A binder for this site on the Rhodocyclaceae bacterium anti-sigma factor antagonist faced a mixed chemical problem: covering a largely helical patch of leucine, methionine and phenylalanine while accommodating the serines and charged side chains among them. None of these binders was made or tested; structures and outcomes alike were computed.

The target sequence was: MNVSTSTRDTVATIRLQGRFDFSVHREFREAVKSAVSASAVREIEIDLSAVSYMDSSALGMLLLSRENAATERKTVVLVRPAENVRQVLEVANFHKLFTIR

The starting 74-residue minibinder, the first reference, was: SSSFFDGFSPEEQKKAEKVFKKAVKEIKKKKNLSEEEIYKILDKAGKEAAKEVSGEKFEAAFMAEVFKNFDYLV

Predicted structure:
């Protein structure tokens, strides 16, 4: 599982690769913290295109990232989930909380 | 607000609070637990509570609260 970040203009992108579960919680939290504190950033994209598995720990981390971004008036968007990951997001009603594109 | 349970019934909110507090008491009683062991106690508690109130949404909200507070438990 790898977490990487890049920033272009006002968009920070956090890319996740592999299993999105408890094992990455510190790396993911640090990536979110960095993006939230970056003054030029207005939108944080969580790139799920390389995520093969996602559980309730990951859903919790996403909810927390949304709350943390909101404290700095920034938004979190989920991008490119594969079908299995999209189904997990839908069962948890994340389409009601996040823009998923 | 920090509460991930705002959209849940008062009964579900009380359940989440009670389950979380009980798990925290267990964690503090055992002392010297690793982060993984603390996570497993909290994850088990959330999963058991979610069965009674039905939902992946409840479990996700519970785990958000867990991660929000995690550093205070380790």
């Amino acid at each position: 599982m790898n977490v990487s970040t890049s920033t272009r203009d006002t968009v920070a992108t956090i890319r996740l690769q592999g299993r999105f579960d408890f094992s990455v919680h510190r790396e993911f939290r640090e990536a979110v913290k960095s993006a939230v504190s970056a003054s030029a950033v207005r939108e944080i994209e969580i790139d799920l295109s390389a995520v093969s598995y996602m559980d309730s720990s990951a859903l919790g981390m996403l909810l927390l990232s949304r709350e943390n971004a909101a404290t700095e008036r920034k938004t979190v968007v989920l991008v490119r989930p594969a079908e299995n990951v999209r189904q997990v997001l839908e069962v948890a009603n994340f389409h009601k909380l996040f823009t998923i594109r | 607000s920090s509460s991930f349970f705002d959209g849940f019934s008062p009964e579900e909110q009380k359940k989440a609070e009670k389950v979380f507090k009980k798990a925290v008491k267990e964690i503090k009683k055992k002392k010297n637990l690793s982060e993984e062991e603390i996570y497993k106690i909290l994850d088990k508690a959330g999963k058991e509570a979610a069965k009674e109130v039905s939902g992946e949404k409840f479990e996700a909200a519970f785990m958000a609260e867990v991660f929000k507070n995690f550093d205070y438990l380790v």

The first mutant changed binder aspartate 43 to isoleucine and phenylalanine 70 to glutamate. Asp43, on helix 2, had grazed target Ser56, while Phe70, on helix 3, lay against target Phe22 and His25. The prediction flagged a possible affinity loss. Ile43 reached Phe22 and Glu70 formed a salt bridge with target Arg29, but these gains perhaps could not repay losing the ring and two hydrogen bonds elsewhere.

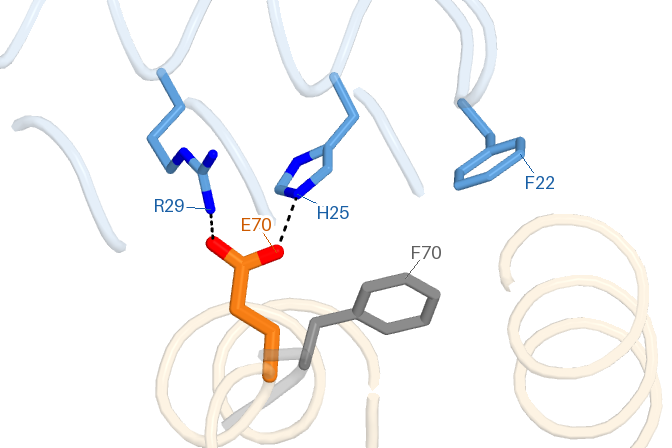
Phenylalanine 70 to glutamate, with the old side chain gray, the new one orange, and target Phe22, His25 and Arg29 blue. Here and below, any dashes link polar atoms that lie close in one sampled model; the text follows the consensus of the predictions, so the two can differ.

Next came alanine 64 to lysine, on helix 3, where the methyl had rested on target Gly60 and Leu63. Predicted affinity trailed that of the reference. The lysine paired with target Glu67, but binder Phe4 lost all its packing, suggesting that the longer chain displaced it.

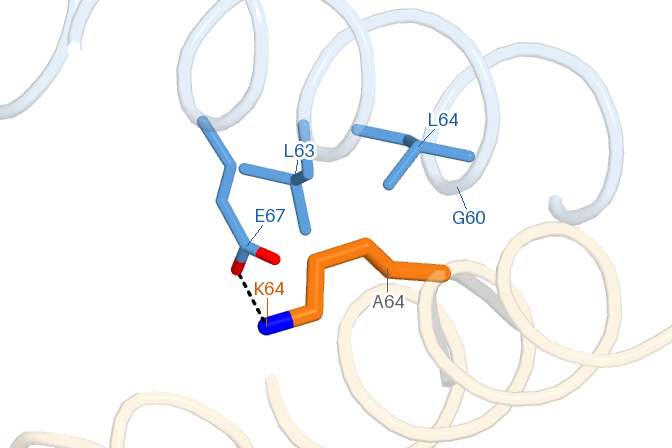
Alanine 64 to lysine, beside target Gly60, Leu63, Leu64 and Glu67.

Tyrosine 39 to phenylalanine was paired with phenylalanine 67 to valine. Tyr39, on helix 2, had touched target Phe22 and hydrogen-bonded to Ser57; Phe67, on helix 3, sat among target Phe22, His25, Ser57 and Met61. With both swaps in, modelled binding held about steady. Phe39 kept both neighbors and Val67 met target Phe22, Met61 and Leu64, so nonpolar packing apparently sufficed.

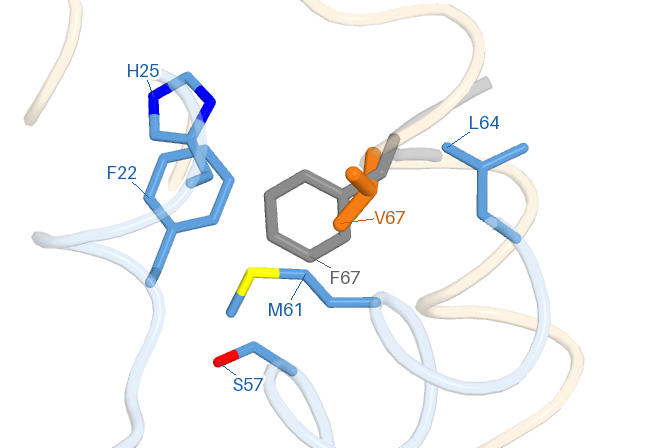
Phenylalanine 67 to valine, among target Phe22, His25, Ser57, Met61 and Leu64.

Phenylalanine 4 to histidine came with glutamate 35 to isoleucine. Phe4, in the N-terminal loop, had covered target Leu63, Leu64 and Glu67, and Glu35, on helix 2, paired with target Arg26. This mutant was dropped, predicted to bind far worse. No reliable complex emerged, so either the more polar ring or the removed charge could have been responsible.

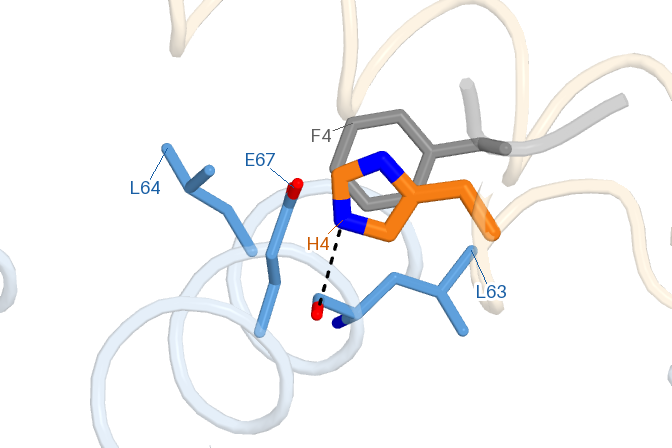
Phenylalanine 4 to histidine, near target Leu63, Leu64 and Glu67.

Tyrosine 39 to leucine, alone, replaced the ring beside target Phe22 and Ser57. The flag was for a large predicted affinity loss, and the binder could not be placed with confidence. Since phenylalanine had been tolerated, leucine's branched shape seemed a likelier cause than the missing hydroxyl.

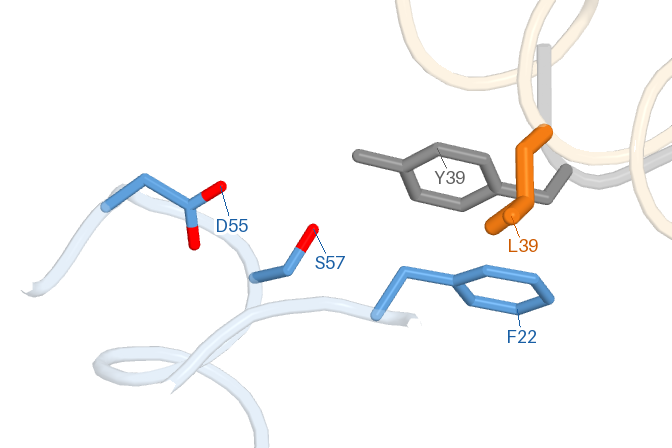
Tyrosine 39 to leucine, laid onto the earlier design's pose, with target Phe22, Asp55 and Ser57.

Serine 3 to tyrosine and phenylalanine 67 to asparagine altered a loop residue grazing target Glu67 and the ring contacting target Phe22 and Met61. Computed affinity fell far below the reference's, with no dependable binding geometry. An amide probably suited those greasy neighbors poorly, though the tyrosine may have contributed.

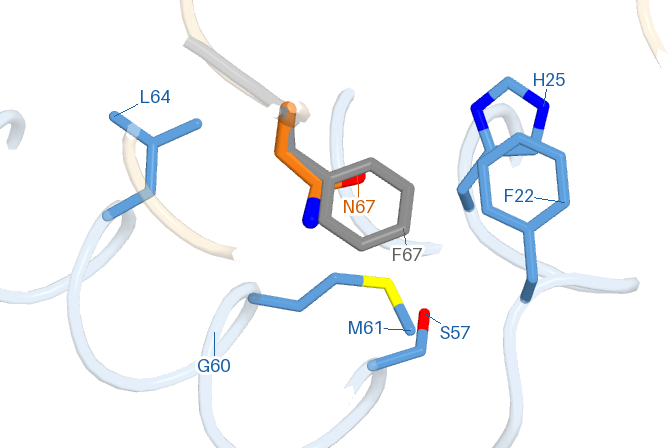
Phenylalanine 67 to asparagine, among target Phe22, His25, Ser57 and Met61.

Serine 3 to proline accompanied phenylalanine 70 to tryptophan, revisiting the light touch on target Glu67 and the ring against Phe22 and His25. Introducing them gave tighter predicted binding, and this mutant became the reference. Pro3 settled against Glu67 and Trp70 kept both partners, although binder Asp71 lost its salt bridge to target Arg26. A stiffer loop, a broader ring or both could have helped.

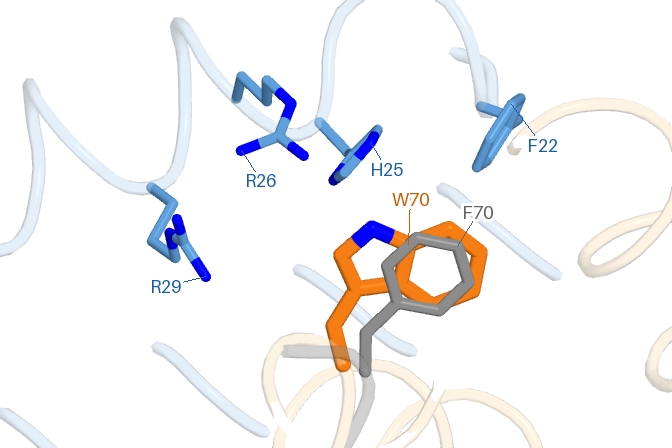
Phenylalanine 70 to tryptophan, with target Phe22, His25, Arg26 and Arg29.

Aspartate 43 to threonine and alanine 64 to glutamine replaced the acid skimming target Ser56 and the methyl over Gly60 and Leu63. The mutant was discarded, with much weaker binding expected. Thr43 made no lasting contact. Gln64 hydrogen-bonded to target Glu67 while binder Pro3 and Phe4 lost hold of it, again suggesting competition with the loop.

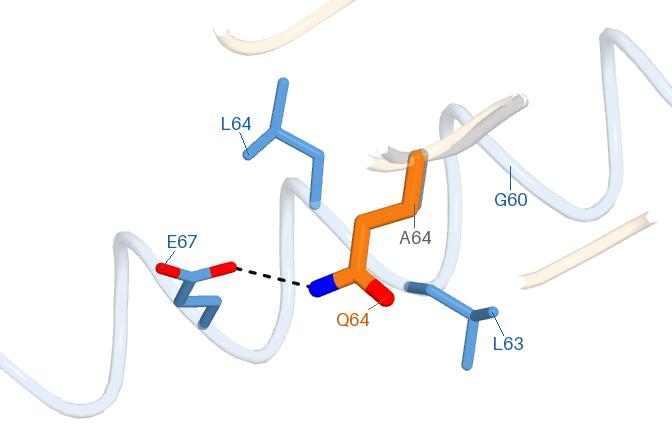
Alanine 64 to glutamine, beside target Gly60, Leu63, Leu64 and Glu67.

On helix 3, lysine 57 to alanine went with lysine 68 to arginine. The first lysine had brushed target Ala92 and Asn93, and the second leaned on Leu64. The prediction flagged a possible affinity gain, and both swaps entered the reference. The contacts were unchanged and did not explain the improvement.

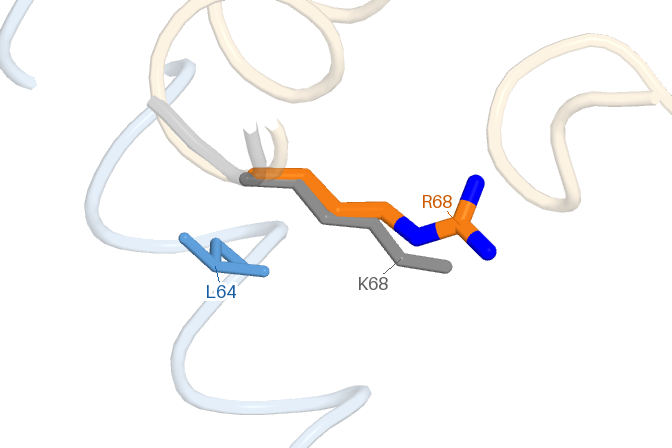
Lysine 68 to arginine, beside target Leu64.

Tyrosine 39 to methionine and glutamate 56 to aspartate changed the partner of target Phe22 and Ser57 and a helix 3 acid lying against target Val91 and Ala92. Predicted affinity roughly equalled the reference's. Both residues kept their packing, and the lost hydrogen bond to Ser57 appeared dispensable. Flexible methionine perhaps fitted where leucine could not.

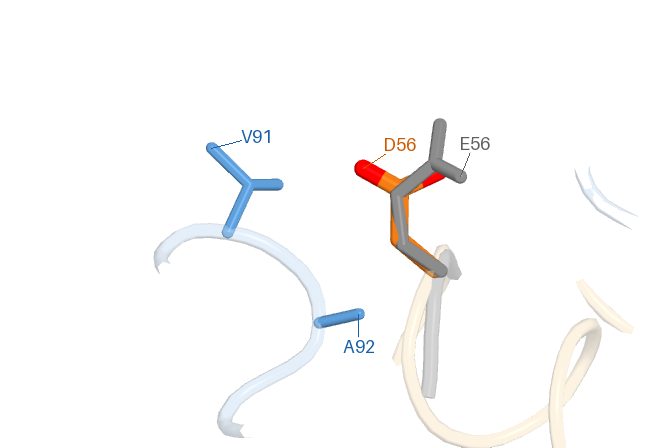
Glutamate 56 to aspartate, beside target Val91 and Ala92.

Glutamate 36 to glutamine neutralized a helix 2 residue at the edge of target Phe22. With that swap, computed binding stayed level. The glutamine lay more fully against the ring, apparently to little benefit.

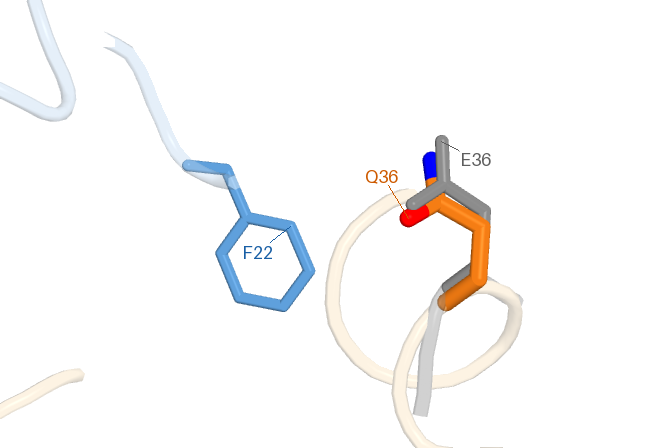
Glutamate 36 to glutamine, beside target Phe22.

Alanine 60 to threonine enlarged a helix 3 residue facing target Leu59 and Phe94. This mutant was a keeper, predicted to bind better, and became the reference. Thr60 retained both contacts and added target Leu63. It probably filled spare room, outweighing the packing lost between binder Glu56 and target Val91 and between binder Met63 and target Ser57.

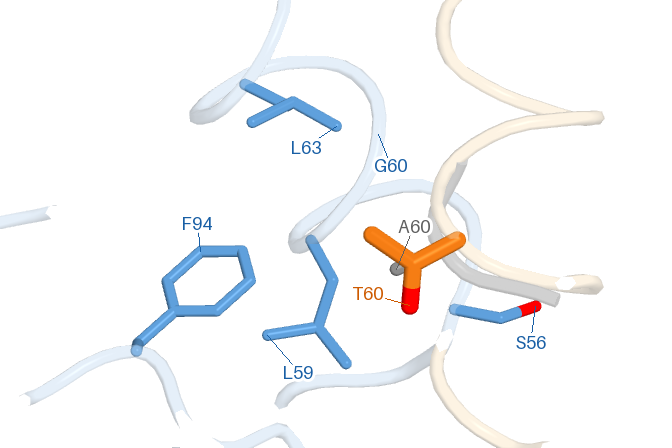
Alanine 60 to threonine, among target Leu59, Leu63 and Phe94.

Lysine 15 to isoleucine, on helix 1 with no stable target contact, joined tyrosine 39 to histidine, beside target Phe22 and Ser57. The flag here was for little predicted change. Ile15 stayed unengaged, while His39 preserved both packing and hydrogen bond, plausibly standing in as another flat, polar ring.

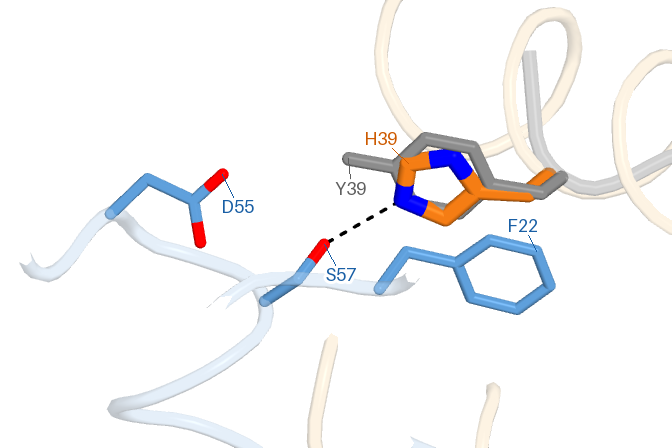
Tyrosine 39 to histidine, with target Phe22, Asp55 and Ser57.

Phenylalanine 4 to serine and glutamate 35 to phenylalanine replaced the ring over target Leu63, Leu64 and Glu67 and an acid that by then only skimmed Phe22. Expected affinity lagged far behind the reference's, and no trustworthy complex formed. Both mutants lacking binder Phe4 had fared this way, but both also changed position 35, leaving the blame unresolved.

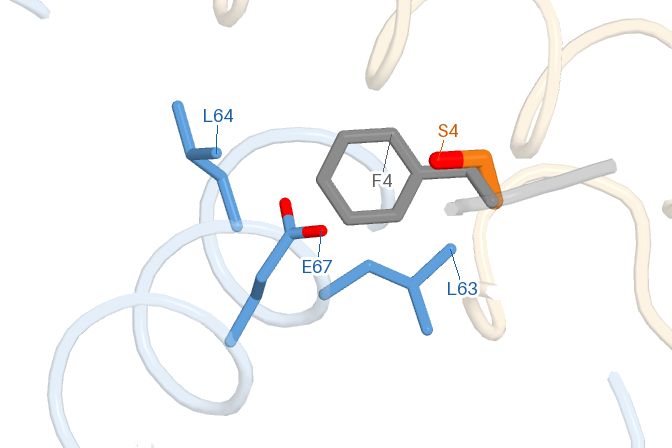
Phenylalanine 4 to serine, near target Leu63, Leu64 and Glu67.

Alanine 64 to glycine and arginine 68 to lysine altered the contacts with target Gly60, Leu63 and Leu64. Once they were introduced, modelled binding loosened. Lys68 kept Leu64 and paired with target Glu67, but Gly64 hardly reached Gly60. The missing methyl may have cost packing and helix stability, though reverting the arginine could also have mattered.

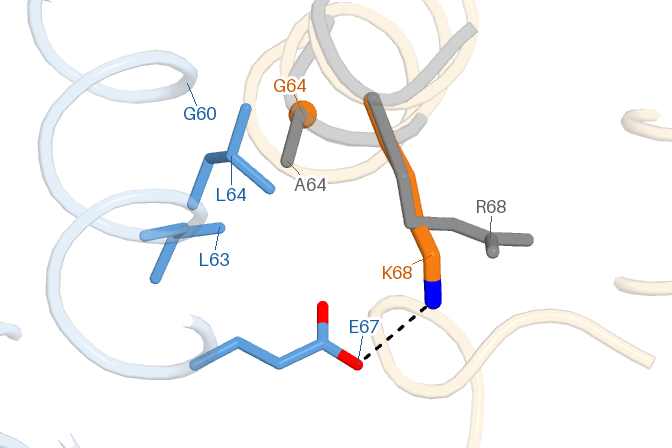
Alanine 64 to glycine and arginine 68 to lysine, with target Gly60, Leu63, Leu64 and Glu67.

Lysine 21 to glutamate, on helix 1, and leucine 42 to methionine, on helix 2, involved residues without persistent target contacts. The prediction was no gain, no loss. Neither replacement engaged the target, which was probably why.

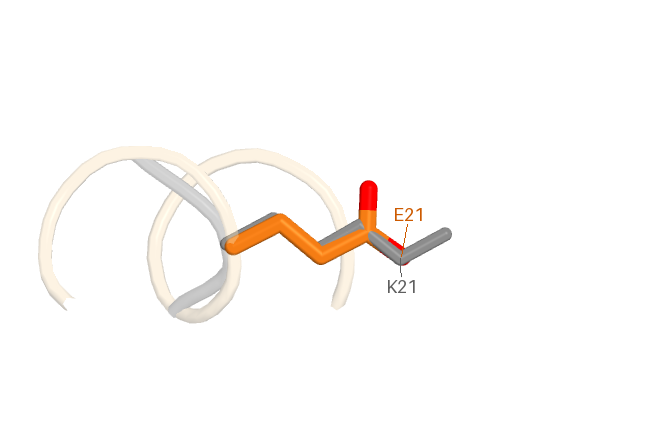
Lysine 21 to glutamate, with no target residue close enough to draw.

Glutamate 56 to phenylalanine came with alanine 64 to serine. The acid had lightly touched target Leu59, Val91 and Ala92, and the alanine sat on Gly60 and Leu63. The prediction flagged a large affinity loss. Phe56 spread across target Ser56, Leu59, Val91 and Ala92, while Ser64 hydrogen-bonded to the Gly60 backbone but lost Leu63. Either the ring's bulk or burial of a hydroxyl might have been costly.

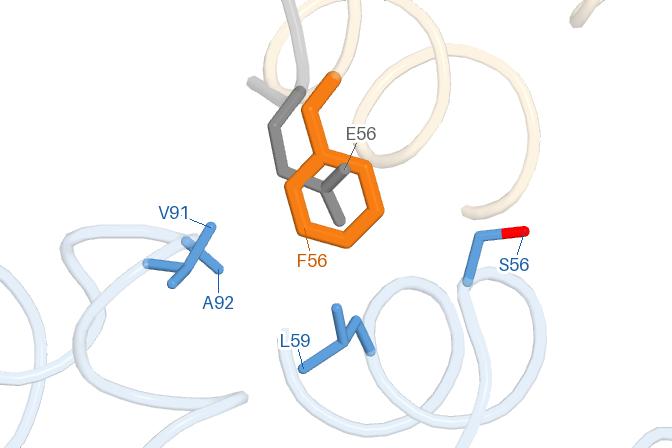
Glutamate 56 to phenylalanine, among target Ser56, Leu59, Val91 and Ala92.

Glutamate 35 to aspartate and, on helix 3, alanine 61 to methionine changed residues grazing target Phe22 and Leu63, respectively. Computed affinity came far short of the reference's. Asp35 met Phe22 and paired with target Arg26, while Met61 found no stable partner. Binder Phe5 reached target Leu97 as binder Pro3 and Phe4 lost packing, so the methionine may have pushed the loop aside.

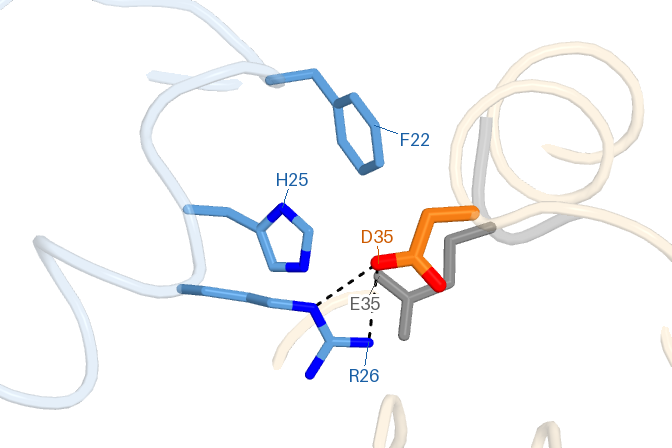
Glutamate 35 to aspartate, with target Phe22, His25 and Arg26.

Proline 3 to lysine and glutamate 56 to tyrosine replaced the residue resting on target Glu67 and the acid near Leu59, Val91 and Ala92. With these in place, predicted binding was much looser. Lys3 scarcely met Glu67, while Tyr56 lay against target Ser56, Leu59 and Ala92. A slacker loop or an ill-suited ring could have accounted for it.

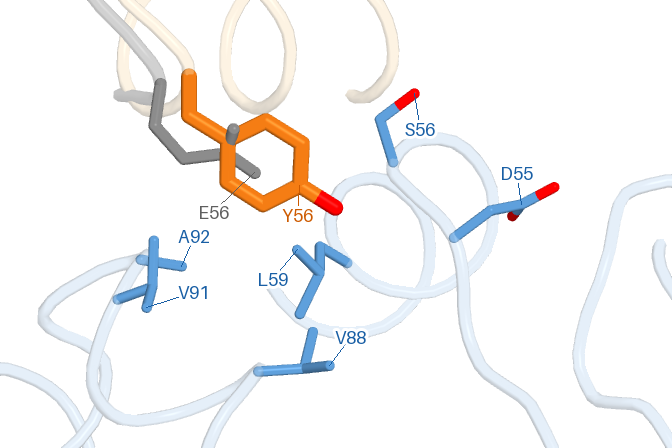
Glutamate 56 to tyrosine, among target Ser56, Leu59, Val91 and Ala92.

The best design carried serine 3 to proline, lysine 57 to alanine, alanine 60 to threonine, lysine 68 to arginine and phenylalanine 70 to tryptophan, and was predicted to bind far better than the start, with a confidently modelled interface.

Its sequence was: SSPFFDGFSPEEQKKAEKVFKKAVKEIKKKKNLSEEEIYKILDKAGKEAAKEVSGEAFETAFMAEVFRNWDYLV

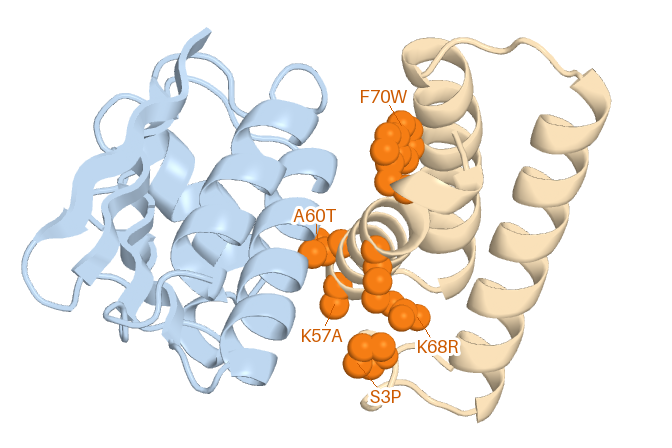
The final complex, with the target pale blue, the binder pale orange and side chains differing from the start as orange spheres.

The predictions favored an interface carried by binder helix 3: threonine at 60 against target Leu59, Leu63 and Phe94, alanine at 64 over Gly60, a nonpolar side chain at 67 and an aromatic at 70 around Phe22, and arginine at 68 along Leu64. Binder Glu59 and Asp71 supplied polar links to target Ser56 and Arg29. Outside that helix, they favored binder Pro3 and Phe4 seated near target Glu67, and a ring or methionine at binder position 39. Of the gains, only the threonine's was isolated.

The clearest things to avoid were leucine at 39 and lysine at 64. Paired swaps also argued against other replacements at 64, aromatics at 56, methionine at 61 and polar residues at 4, 67 or 70. New salt bridges and hydrogen bonds did not rescue predicted affinity when the binder's loop lost its packing.